# Fitting an antibody to a helix of ribosomal protein S24

A tyrosine sits at the end of a helix in 40S ribosomal protein S24, between a methionine and a lysine. Its broad ring and its mixed company, one neighbor greasy and the other charged, give an antibody several kinds of chemistry to work with.

The target sequence is: MNDTVTIRTRKFMSNRLLQRKQMVIDVLHPGKATVPKTEIREKLAIMYKTTPDVIFVFGFRTHFGGGKTTGFGMIYDSLDYAKKNEPKHRLARHGLYEKKKTSRKQRKECKNRMKKVRGTAKANVGAGKK

The starting antibody Fv is: VH: EVQLVESGAEVKKPGSSVKVSCKASGDSFSEYQYSWVRQAPGQGLEWMGGIFLILGKINYAQKFQGRVTITADESTSTAYMELSSLRSEDTAVYYCAREENYPSSGRFATNYMDVWGQGTTVTVSS VL: QSALTQPASVSGSLGQSVTISCTGSSSILGRYVYFSWYQQHPGKAPNLMIYDTKRASGVSNRFSGSKSGNTASLTISGLQAEDEADYYCSSLDKNLNDVFGGGTKLTVL

Backbone model:
Amino acid sequence: MNDTVTIRTRKFMSNRLLQRKQMVIDVLHPGKATVPKTEIREKLAIMYKTTPDVIFVFGFRTHFGGGKTTGFGMIYDSLDYAKKNEPKHRLARHGLYEKKKTSRKQRKECKNRMKKVRGTAKANVGAGKK
Amino acid sequence: EVQLVESGAEVKKPGSSVKVSCKASGDSFSEYQYSWVRQAPGQGLEWMGGIFLILGKINYAQKFQGRVTITADESTSTAYMELSSLRSEDTAVYYCAREENYPSSGRFATNYMDVWGQGTTVTVSS
Amino acid sequence: QSALTQPASVSGSLGQSVTISCTGSSSILGRYVYFSWYQQHPGKAPNLMIYDTKRASGVSNRFSGSKSGNTASLTISGLQAEDEADYYCSSLDKNLNDVFGGGTKLTVL
């Protein structure tokens, strides 16, 4: 068998205000280390015949003795609702939101974007030149 | 025990439409996916599309995109499939089937159809 | 061309075992390969026999399923006359659409 990881969902609930379904996820992975969230999302997408883009998983804890991990899952009605209602840190973890890693001190693009006075002077705006 | 009862046989002319119903008995209608699978005489099984009620999601096979419409009525526990612009090659038995997608047993099981309707024969002839 | 390839027919004698294969193309099947098997008697709807490698409820232990890579096998031991039917494998393609094999006619001799 190519796949020894089993996903079980329980405590399924519809949240119509946020246009999503919410559930507890049990991951059965005997003899394996922690299962990646991307794999859990892909298996859930197959299970619910949707795409991983609308599935967000978090809060996983491995049970004493190993082989079983429990966490939470959200399945949104559409990607637009997910982008609107899902916390930005979870969107970023799932590749759907780019969080600025620094204060954009590398805004040297900004100084490059500043128009050169007379077309000759370059101001290094985005590189922290102030 | 869940049973799926489909509407009766239909004889249709080319260019018309047919709408087949599939009534589910039992509880939890909205927790499942209901698929439509057809079988032309002497041919194999062909998936047409399905509706996953708990997510409100409808998928269609590419071959039938634009001609098939799948709907459901939760108040009557009935799924529907409408195929338009009928041709003679659409002559087939049309099955509805329930897919186990919300696992009561906790199993990963996204492509098995555990309950099938009796089939609806649609004949398309001039 | 079918995403799942099955032999057109197989045969076996009463009391013997037979194995039906189902092979999917890696270019068409999804990342997580999962097979199901259905039995269909003439004039009847298909009936679920195996999901992944497990028997469906009420299915005789004479039926067993296995898989290796993109190939699944249905094995029927102790063949009986009632096992004569068409058998279909099923899986999911990369778009999560259900796909069926072309079917295998089992003849019990």

The structures here are all computed, so every effect on binding is a prediction rather than a measurement. Antibody residues carry a VH or VL label, and unlabeled residues belong to S24. Numbering runs sequentially along each chain, not by an antibody scheme. Each variant is built on the current lead and compared with it.

## The VH loops and their VL neighbors

What does VH K57E/R107W do to the starting design? It replaces positive charges in CDR-H2 and CDR-H3 with an acid and an aromatic ring. The starting Fv has no reliable placement on S24, so the old residues have no assignable contacts. The result is a predicted loss. The variant cannot be placed either, leaving the cause unknown.

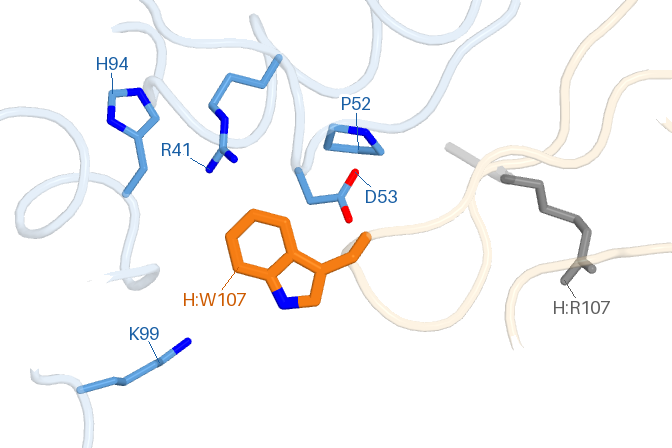
VH R107W near target Arg41, Pro52 and Asp53, with the old binder overlaid on the new pose, the old side chain gray, the new one orange and target residues blue. Only one of the repeated predictions is pictured each time, with dashes for its possible hydrogen bonds; only those that persist from model to model count as bonds in the text.

How about VH F52R/Y102E/G106M, which trades two aromatics for charges and gives a flexible glycine a side chain? This variant is predicted to bind more weakly than the start. Its position remains uncertain, so no contact explains why.

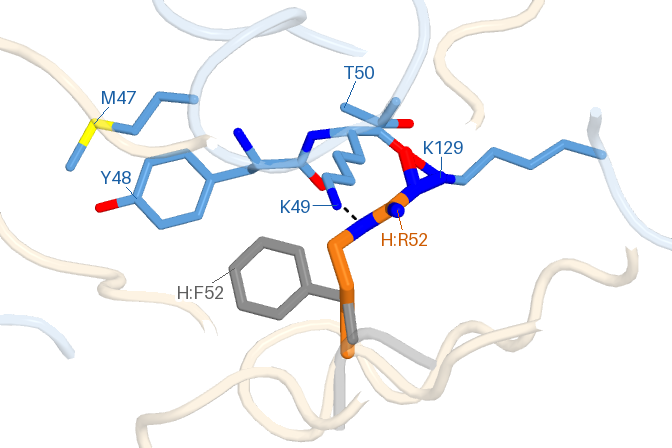
VH F52R beside target Met47, Tyr48, Lys49 and Thr50.

What if both chains change, with VH L55N/T110R and VL Y32L? CDR-H2 becomes more polar, CDR-H3 takes on a charge and CDR-L1 swaps a ring for a branched side chain. The answer is again a predicted loss, with no trustworthy pose to interpret. The starting design remains the current lead.

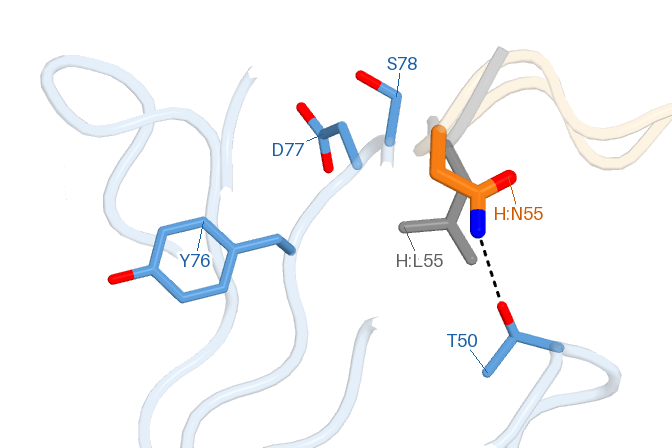
VH L55N near target Thr50, Tyr76 and Asp77, with the old binder overlaid on the new pose.

What comes of VH F52T/A109V with VL L96Y? These mutations shrink a CDR-H2 side chain, enlarge one in CDR-H3 and put a tyrosine in CDR-L3. They bring a large predicted gain, and the variant becomes the current lead.

The Fv now has a defined pose. VH Thr52 rests against Tyr48 and hydrogen-bonds to its backbone, while VH Val109 meets Lys43 and Ile46 on the helix. VL Tyr96 hydrogen-bonds to Glu42 and lies across Ala45, Ile46 and the stretch from Thr50 to Pro52. A ring with a polar tip plausibly suits this acid-edged patch, though the gain belongs to the three mutations together.

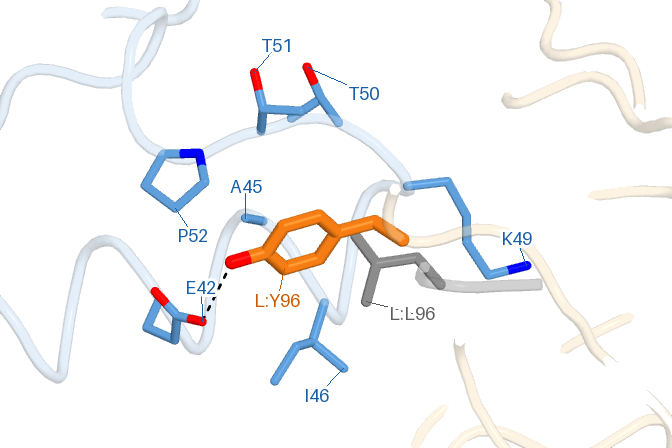
VL L96Y among target Glu42, Ala45, Ile46, Thr50 and Pro52.

## Around Glu42 and Tyr48

What happens with VH Q33R and VL Y96L? VH Gln33 hydrogen-bonds to the Met47 backbone, and VL Tyr96, here returned to leucine, spans the patch from Glu42 to Pro52. The variant is predicted to bind much more weakly, and its placement becomes unreliable. Leucine cannot bond to Glu42, and arginine may be too long for the glutamine's spot. Either could be responsible.

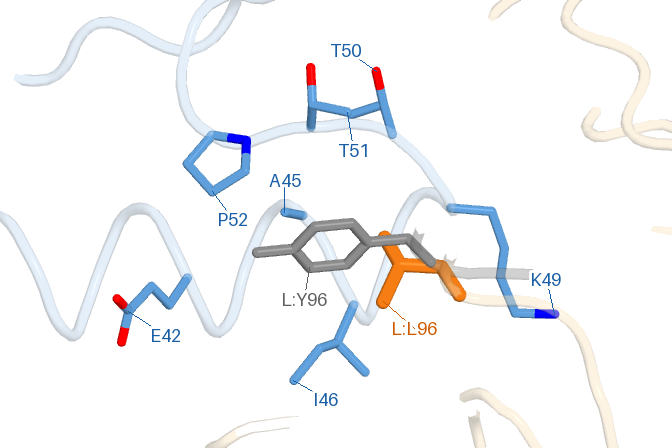
VL Y96L with target Glu42, Ile46, Lys49 and Pro52.

How does the interface respond to the aromatic mutations VH I54F and VL R31Y? VH Ile54 nestles against Phe12 and Tyr48, and VL Arg31 forms a salt bridge with Glu42. A large predicted loss follows, and no dependable pose survives. Phenylalanine may crowd the target's rings, and tyrosine cannot supply the arginine's charge, but these effects are not separated.

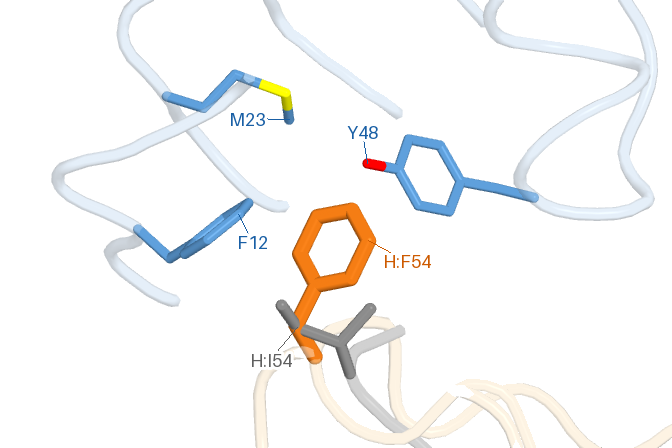
VH I54F next to target Phe12, Met23 and Tyr48.

## Along the helix from Glu39 to Met47

Does VH N101Y/R107S make a difference? VH Asn101 leans on Met47, and VH Arg107 pairs with the charge of Glu39. Predicted binding is essentially unchanged, and the current lead stays. VH Tyr101 still touches Met47, VH Ser107 only grazes Lys43, and VH Asn111 picks up contact with Lys49. The Glu39 salt bridge seems dispensable, unless the other changes offset its removal.

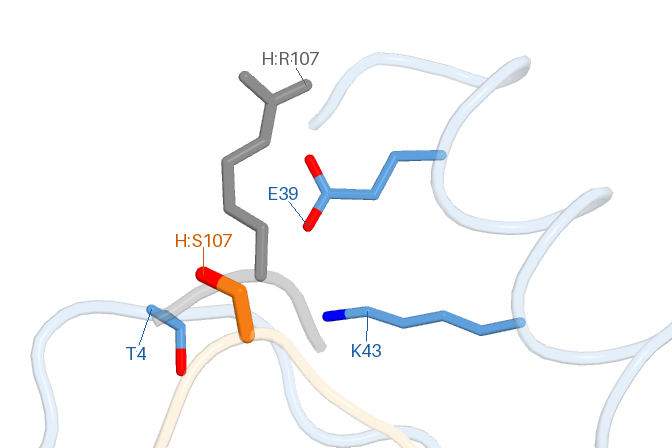
VH R107S near target Thr4, Glu39 and Lys43.

What about the larger side chains of VH T52F/V109Q? VH Thr52 bonds to the Tyr48 backbone, and VH Val109 sits against Lys43 and Ile46. This variant is predicted to bind more weakly.

VH Phe52 touches Tyr48 without the hydrogen bond, while VH Gln109 reaches Met47 and bonds to the Ile7 backbone. The Fv shifts, separating VH Arg107 from Glu39 and VL Val33 from Ile46. Compact residues at these two positions probably let the loops seat better on the helix.

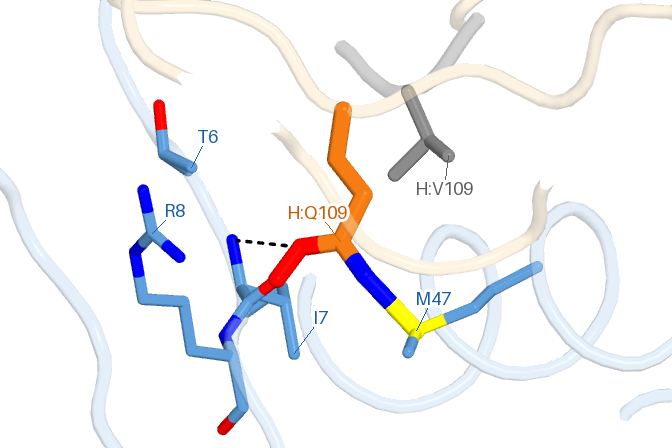
VH V109Q near target Thr6, Ile7, Arg8 and Met47, with the old binder overlaid on the new pose.

Where does VH N59E/N101M with VL R31Y take the design? VH Asn59 hydrogen-bonds to the Lys49 backbone, VH Asn101 contacts Met47, and VL Arg31 pairs with Glu42. The predicted loss is large, and the Fv can no longer be placed with confidence. Both variants carrying VL R31Y fare this way, which casts suspicion on removing that salt bridge, although the mutation never appears alone.

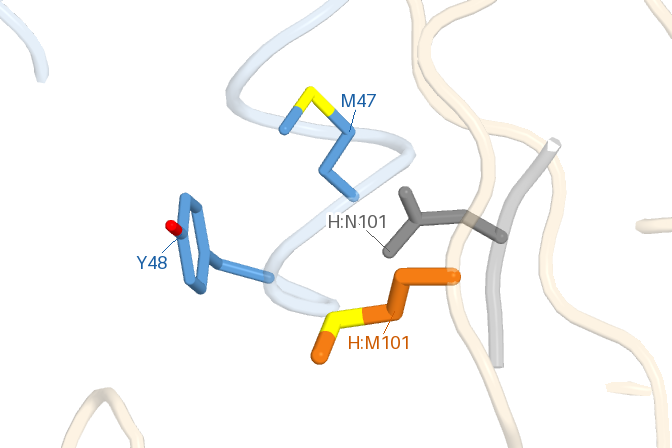
VH N101M beside target Met47 and Tyr48, with the variant overlaid on the earlier design's pose.

## CDR-H3 between strand and helix

What is the effect of VH P103S with VL Y34G? VH Pro103 rests on Thr6 in a target strand, whereas VL Tyr34 makes no consistent contact with S24. The variant is predicted to bind more tightly and takes over as the current lead.

VH Ser103 hydrogen-bonds to the Ile7 backbone, and VL Gly34 has no regular partner on the target. Elsewhere, VH Asn111 gains contact with Lys49 and VH Arg107 lets go of Glu39. Serine can donate a hydrogen bond where proline cannot, which is a plausible explanation, but the glycine could contribute indirectly through loop shape.

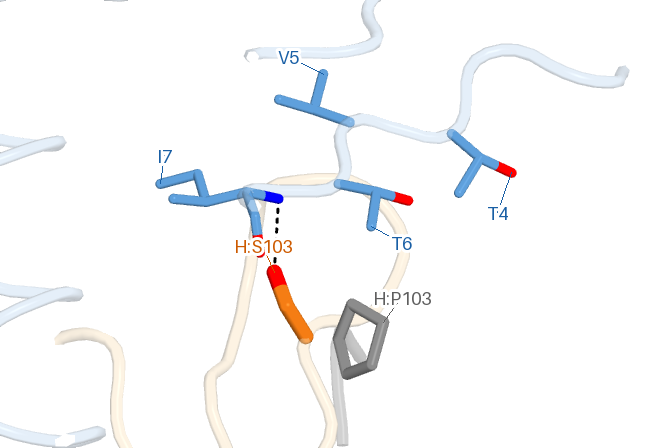
VH P103S alongside target Thr4, Val5, Thr6 and Ile7.

How does VH S103R/N111F fare? VH Ser103 bonds to the Ile7 backbone, while VH Asn111 bonds to the Ile46 backbone and touches Lys49. The pair produces a large predicted loss.

VH Arg103 keeps the Ile7 bond and reaches Met47. VH Phe111 contacts Ile46, Met47 and Lys49 but forfeits the backbone bond. Meanwhile VH Asn101 no longer lies against Met47, and VL Leu92 parts from Ile46 and Lys49. The ring may be wedging its neighbors off the helix, though the arginine could share the blame.

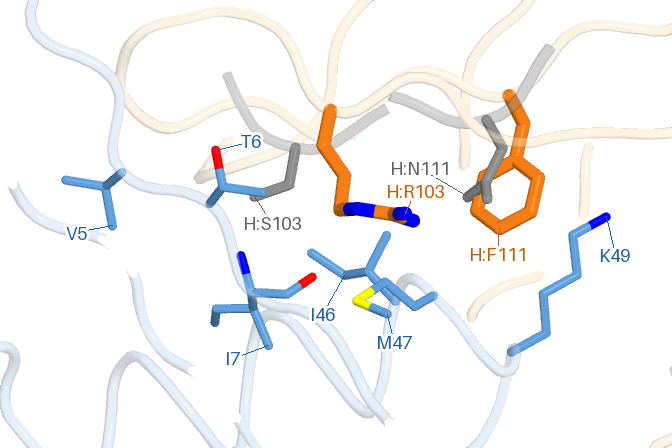
VH N111F and VH S103R with target Ile7, Ile46, Met47 and Lys49.

What does VH N101Y/R107S/F108Y do in this setting? VH Asn101 now both touches Met47 and bonds to its backbone, VH Arg107 just brushes Lys43, and VH Phe108 has no lasting target contact. Predicted binding holds about level, so the mutations are not kept.

VH Tyr101 stays against Met47 without the bond, VH Ser107 and VH Tyr108 remain peripheral, and the VH Ser104 backbone gains a hydrogen bond to Thr6. These positions appear fairly tolerant, perhaps helped by one bond replacing another.

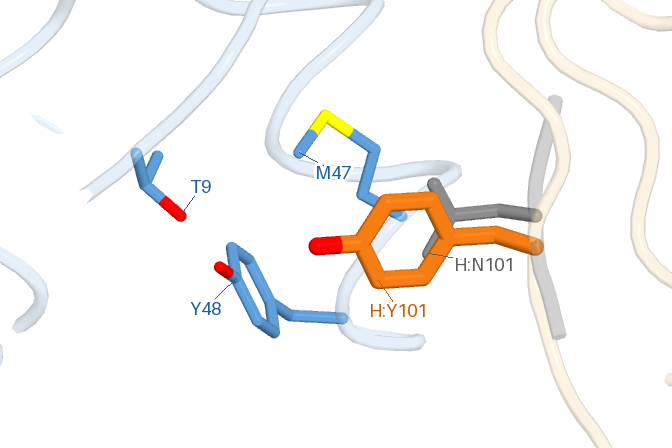
VH N101Y near target Thr9, Met47 and Tyr48.

## The VL side, from Glu42 to Pro52

What follows from VL Y32G/Y96P? VL Tyr32 lies along Glu39, Glu42 and Lys43. VL Tyr96 bonds to Glu42 and covers Ala45, Ile46 and Lys49 through Pro52. The outcome is a predicted loss.

VL Gly32 merely skims Ile46, and VL Pro96 reaches only Lys49 and Thr50. Contacts also lapse between VH Leu55 and Thr50, VH Asn111 and Lys49, and VL Leu92 and Ile46. The two rings likely provide coverage that these smaller residues cannot.

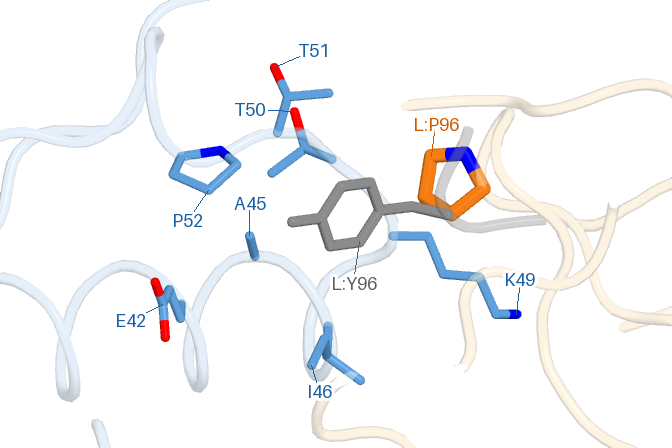
VL Y96P among target Glu42, Ile46, Lys49, Thr50 and Pro52.

And if one chain takes on a tyrosine while the other gives one up, through VH V109Y and VL Y96Q? VH Val109 fits against Lys43, Ile46 and Met47, and VL Tyr96 occupies its patch beside Glu42. This variant is predicted to bind far more weakly.

The Fv adopts a different pose. VH Tyr109 lands on Ala45, Ile46 and Pro52, where VL Tyr96 used to lie, while VL Gln96 bonds to Thr50 and Thr51 and touches Val54. Extra bulk in VH and a vacancy in VL may together undo the earlier fit.

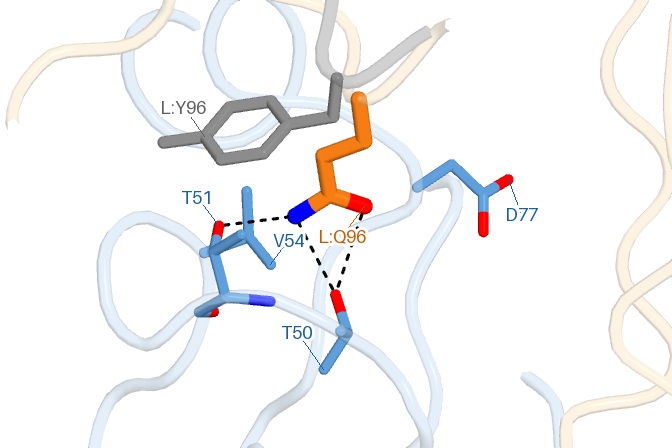
VL Y96Q near target Thr50, Thr51 and Val54, with the old binder overlaid on the new pose.

## The whole interface

The best design overall carries VH F52T/P103S/A109V and VL Y34G/L96Y. It shows a large predicted gain over the start, with an interface modeled at moderate confidence.

Its sequence is: VH: EVQLVESGAEVKKPGSSVKVSCKASGDSFSEYQYSWVRQAPGQGLEWMGGITLILGKINYAQKFQGRVTITADESTSTAYMELSSLRSEDTAVYYCAREENYSSSGRFVTNYMDVWGQGTTVTVSS VL: QSALTQPASVSGSLGQSVTISCTGSSSILGRYVGFSWYQQHPGKAPNLMIYDTKRASGVSNRFSGSKSGNTASLTISGLQAEDEADYYCSSLDKNYNDVFGGGTKLTVL

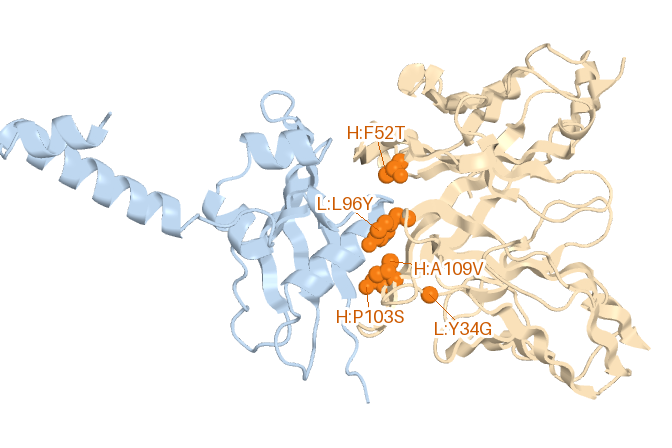
The final complex, with the target pale blue, the binder pale orange and side chains that differ from the start shown as orange spheres.

The predictions favor a binder that wraps the end of the S24 helix in nonpolar surface. VH Ile54 and VH Leu55 meet Tyr48, while VH Val109, VL Leu29, VL Val33 and VL Leu92 gather around Ile46. Tyrosine is preferred at VL 96, where it covers the patch by Pro52 and bonds to Glu42, and VL Tyr32 extends the coverage along the helix. The acids VH Glu99 and VL Asp98 pair with Lys49, though no variant tests them.

The models also favor modest polar side chains facing the target backbone: threonine at VH 52, serine at VH 103, glutamine at VH 33 and asparagine at VH 59 and VH 111. VH 101, VH 107 and VH 108 look more forgiving. Because the mutations always come in groups, single-position lessons remain inferences, but the predictions argue against bulky residues at VH 52, VH 54, VH 109 and VH 111, tyrosine in place of VL Arg31, and giving up VL Tyr96.